The target is a DUF2622 domain-containing protein: MARFVTRIELHAASWDDYNDLHARMEAKGFLRTIESSSGDHYELPTATYYVESTLTTEQVAQHAREAANATGKTNSVITTEGSSYFYLNKA

The starting binder is a nanobody of 114 residues, numbered sequentially along the chain: QVQLQESGGGLVQAGGSLRLSCAASGSISSNNPMGWYRQAPGKQREFVAISIKGTPLYAGSVKGRFTISRDNAKNTVYLQMNSLEPEDTAVYYCNVLKDYNRYWGQGTQVTVSA

The site is mostly helical. It combines the target's acidic D16, D20 and E26, basic R24 and K28, polar N19 and T71, and nonpolar W15, A23 and A27, with R32 in a loop and H41 on a strand. The starting nanobody has no reliably predicted position on the target. All structures and outcomes here are computed, not measured.

The first variant, P56E/Y100G, ranks about level with the starting design, which remains the baseline. In CDR2, E56 finds no lasting partner, while G100 in CDR3 only grazes target N19. Glycine has no side chain with which to build on that contact.

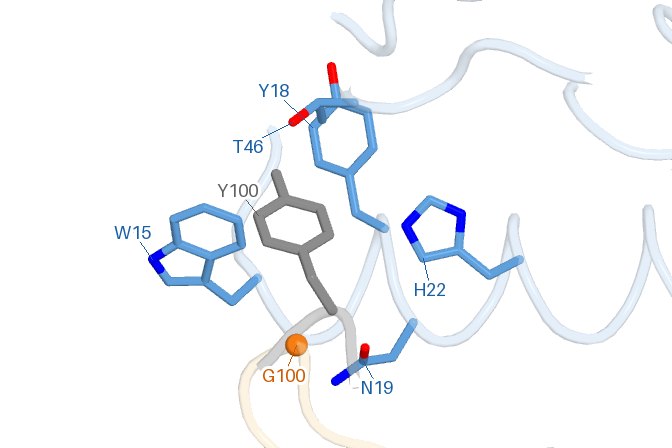
Y100G near target W15, N19 and H22, with the old side chain in gray, the new residue in orange and target residues in blue. Here and below, any dashes link polar atoms that lie close in one sampled model; a bond that most other predictions lack is treated as absent in the text.

L97H/Y100W also leaves the ranking essentially unchanged and is not kept. Both CDR3 residues reach the target: H97 lies against H22 and A23 and hydrogen bonds to E26, while W100 meets W15, Y18, H22, T46 and A47 and makes backbone hydrogen bonds with N19 and R32. Extensive contact alone evidently does not make a better predicted binder.

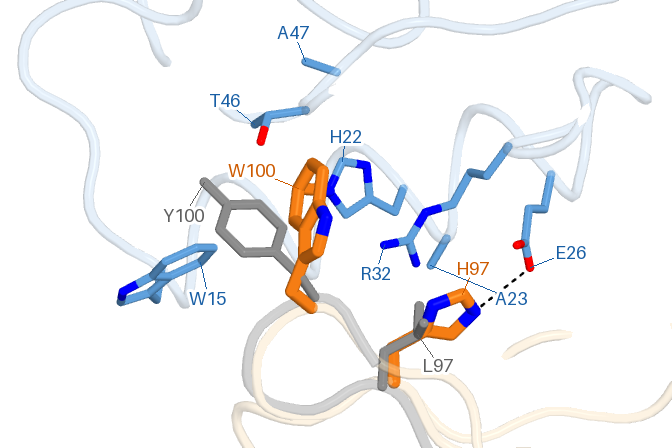
L97H/Y100W with target W15, H22, A23, E26 and R32.

K98Y ranks lower than the baseline. It trades a flexible positive side chain in CDR3 for an aromatic one, but the nanobody's placement stays uncertain, so contacts cannot explain the decline.

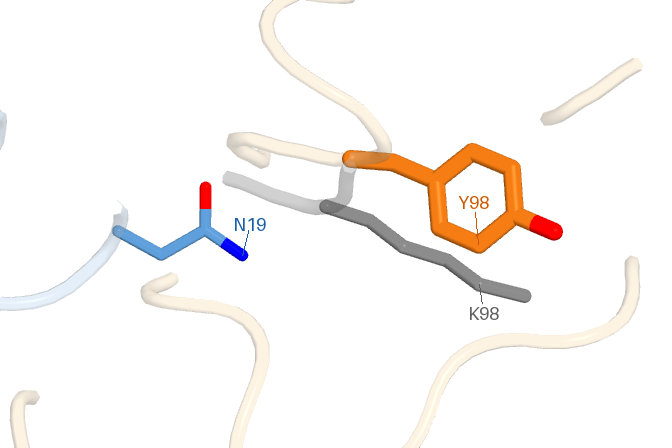
K98Y beside target N19.

P33M, in CDR1, is computed to be unfavorable. Again no dependable binding mode emerges. Proline restricts the backbone, so removing it may loosen the loop.

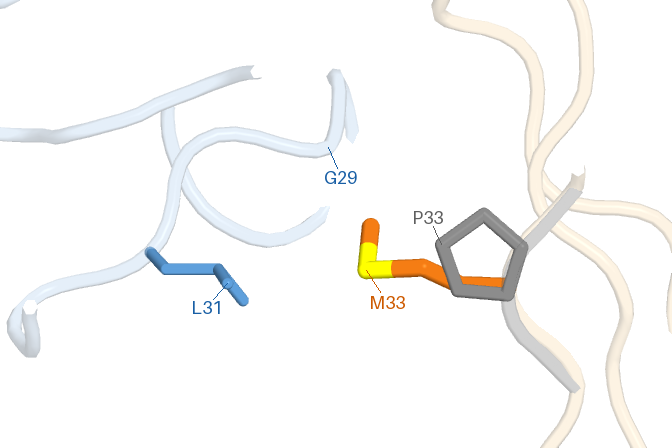
P33M near target G29 and L31, with the old binder laid onto the new pose.

T55S/L97S is a far better predicted binder and becomes the baseline. The nanobody now takes a defined position, with S97 in CDR3 resting against target N19, while S55 in CDR2 makes no consistent contact. A small polar serine may let CDR3 approach the helix where leucine cannot, although neither mutation is tested alone.

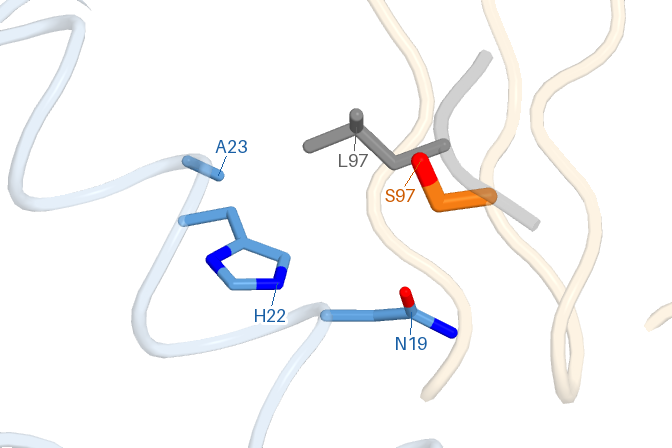
L97S with target N19, H22 and A23.

Adding Y100R is expected to help, and it is carried forward. The tyrosine both packs against target W15 and hydrogen bonds to it, whereas arginine keeps only the packing. A positive side chain can interact favorably with a tryptophan ring, which may outweigh the lost bond.

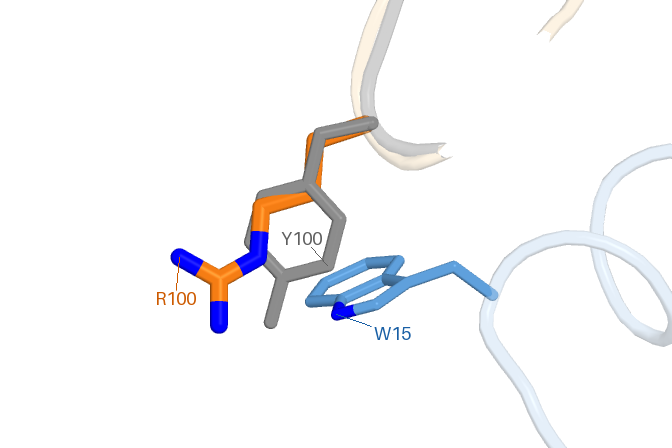
Y100R beside target W15.

P33F/I52L ranks far worse than this new baseline. Binder P33 sits against target N19 and A23, but phenylalanine meets N19 and D20. In CDR2, leucine at 52 keeps target R24 while exchanging D20 for A23, and binder K53 loses its backbone hydrogen bond to R24. Together, the larger ring and altered branching seem to disturb how the loops fit the helix.

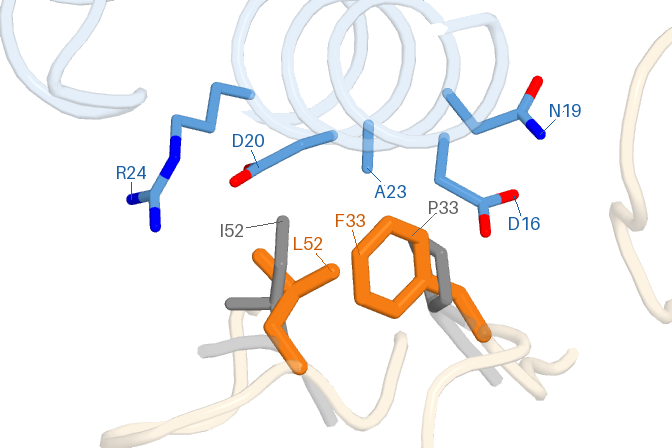
P33F/I52L with target N19, D20, A23 and R24.

L57E/Y58G gives a poorer predicted binder. In CDR2, L57 covers target R24 and A27, while glutamate retains only A27 and forms no salt bridge with the arginine. G58 brushes A27, where tyrosine had no stable contact, and binder I52 shifts from target D20 to A23. Losing nonpolar packing at 57 is a plausible cost.

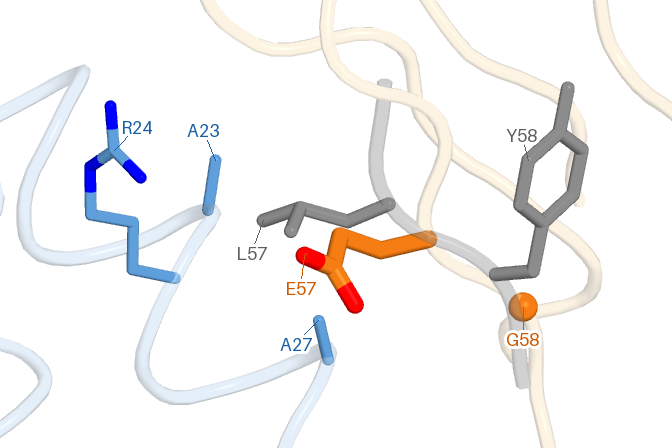
L57E/Y58G with target A23, R24 and A27.

L57Y on its own is computed to be strongly unfavorable. Tyrosine still touches target A27, but replaces leucine's packing on R24 with a hydrogen bond, and binder I52 again moves from target D20 to A23. This suggests that the spot suits an aliphatic side chain lying along the arginine better than a rigid ring.

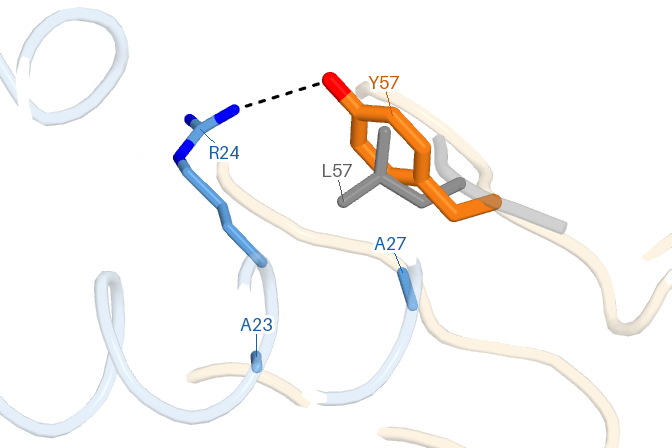
L57Y with target A23, R24 and A27.

N32R/I50W ranks far lower than the baseline. In CDR1, arginine turns a hydrogen bond with target D16 into a salt bridge. In CDR2, tryptophan contacts target A23 as isoleucine did, but binder P33 loses its own contact with that alanine. The bulky ring may crowd the interface, though this variant cannot separate the two effects.

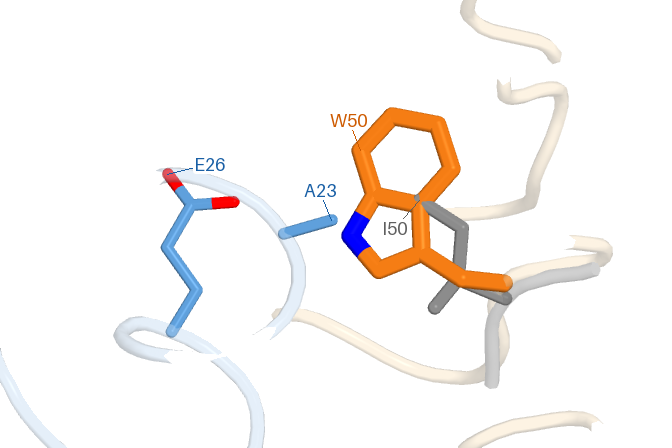
I50W near target A23 and E26.

I52P/L57K is expected to hurt badly. The original residues pack along target D20, R24 and A27, and without them the nanobody can no longer be placed reliably. Proline may distort CDR2, and lysine would bring a positive charge close to target R24.

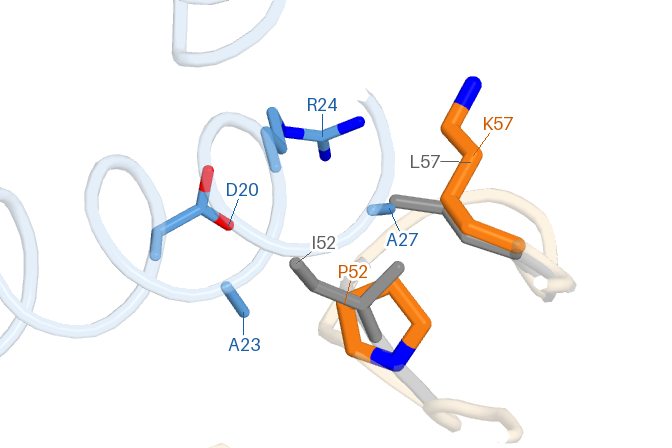
I52P/L57K laid onto the earlier design's pose, with target D20, A23, R24 and A27.

I52K/S97Y is a much poorer predicted binder. K52 gives up isoleucine's contact with target D20 and stays against R24, where the like charges probably repel. Y97 keeps target N19, adds H22 and hydrogen bonds to E26, and binder N31 now touches target D16. These additions may fail to offset the repulsion, or tyrosine may itself be too large here.

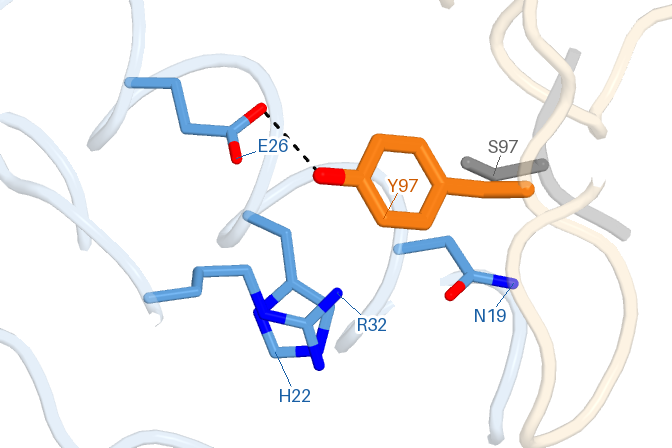
S97Y with target N19, H22, E26 and R32.

With K53Y, the design ranks far worse. Binder K53 makes a backbone hydrogen bond with target R24, and the tyrosine variant has no well-defined binding mode. A backbone contact does not by itself explain a need for lysine, but its charge or flexibility may matter near the target's acidic residues.

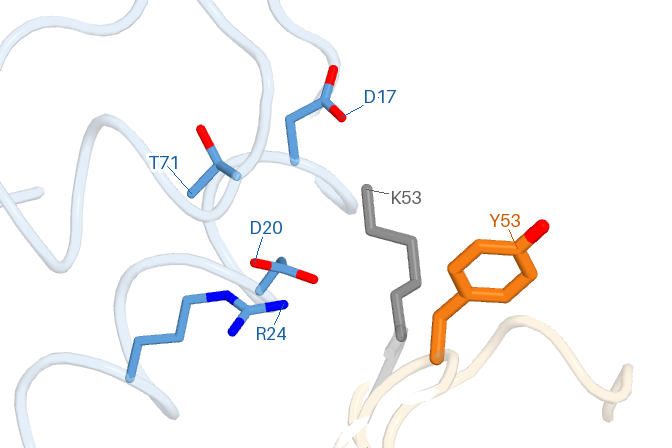
K53Y laid onto the earlier design's pose, with target D17, D20, R24 and T71.

N32R/L57M ranks higher and becomes the baseline. Binder R32 again replaces the hydrogen bond to target D16 with a salt bridge, and flexible, nonpolar methionine preserves the packing on target R24 and A27. Binder P33 lets go of target N19. The charge pair is a plausible source of the gain, though methionine may contribute. The result also points to tryptophan as the likelier problem in N32R/I50W.

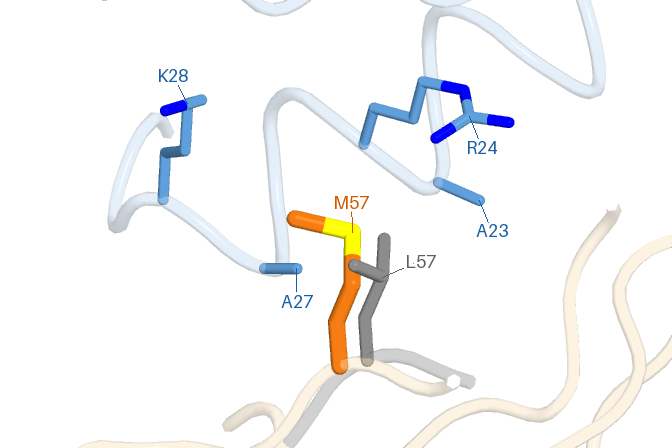
L57M with target A23, R24, A27 and K28.

Y58S/R102K is computed to be highly unfavorable. Binder position 58 only skims target A27 with either side chain. In CDR3, R102 forms a salt bridge with target E26 while lying near the target's R32, and the shorter lysine loses the bridge but keeps the like-charged neighbor. That imbalance probably outweighs a new contact between binder I50 and target A23.

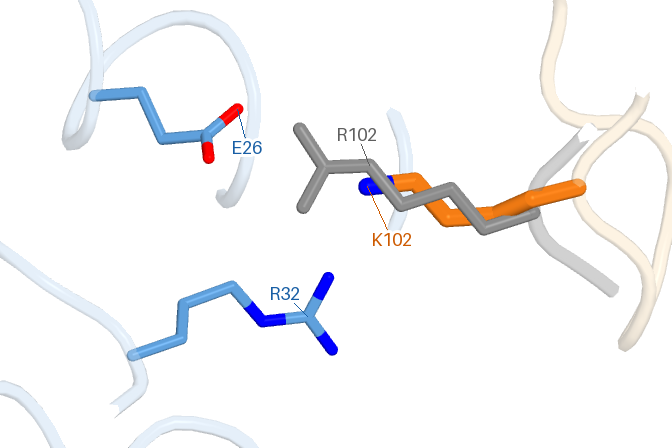
R102K with target E26 and R32.

P33G/M57Y ranks much lower than the baseline. Glycine abandons proline's packing on target D20 and A23, while tyrosine contacts and hydrogen bonds to target R24 but leaves A27. Although binder I50 gains target A23, the losses spread: I52 no longer packs against target R24, K53 loses its backbone bond there, and framework Q44 loses its hydrogen bond to target H41. Both mutations may contribute, given the earlier results at these positions.

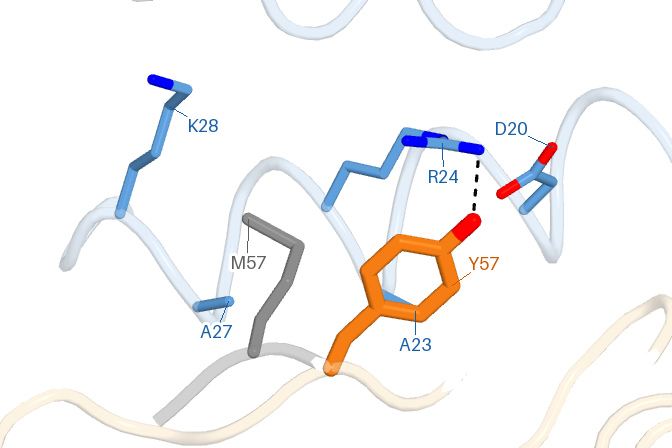
M57Y with target D20, A23, R24, A27 and K28.

The best design overall carries N32R/T55S/L57M/L97S/Y100R and is a far better predicted binder than the start, with a confidently modelled interface. Its sequence is: QVQLQESGGGLVQAGGSLRLSCAASGSISSNRPMGWYRQAPGKQREFVAISIKGSPMYAGSVKGRFTISRDNAKNTVYLQMNSLEPEDTAVYYCNVSKDRNRYWGQGTQVTVSA

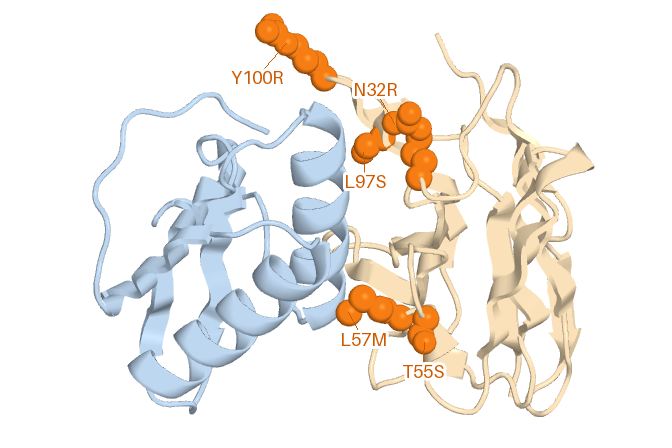
The whole final complex, with the target in pale blue, the binder in pale orange and side chains that differ from the start as orange spheres.

For this target, the predictions favor modestly sized nonpolar side chains along the helix, flanked by well-placed arginines. Binder P33, I52 and M57 cover target D20, A23, R24 and A27, supported by the backbone hydrogen bond between K53 and target R24. Among the binder's arginines, R32 pairs with target D16, R102 pairs with E26, and R100 rests on W15. In CDR3, small S97 fits against target N19, and D99 makes backbone hydrogen bonds with target D16 and N19 despite sharing the charge of D16. The framework also takes part, with Y37 bonding to target E26, Q44 bonding to H41, and F47 lying against E26 and A27.

The predictions favor keeping binder P33, K53 and R102, with serine at 97 and leucine or methionine at 57. They disfavor tyrosine at 53 or 57. Paired mutations give less certain warnings against large rings at 33, 50 or 97 and against charges at 52 or 57. An extra hydrogen bond or a larger side chain is not expected to help if it disturbs the packing around target A23 and R24.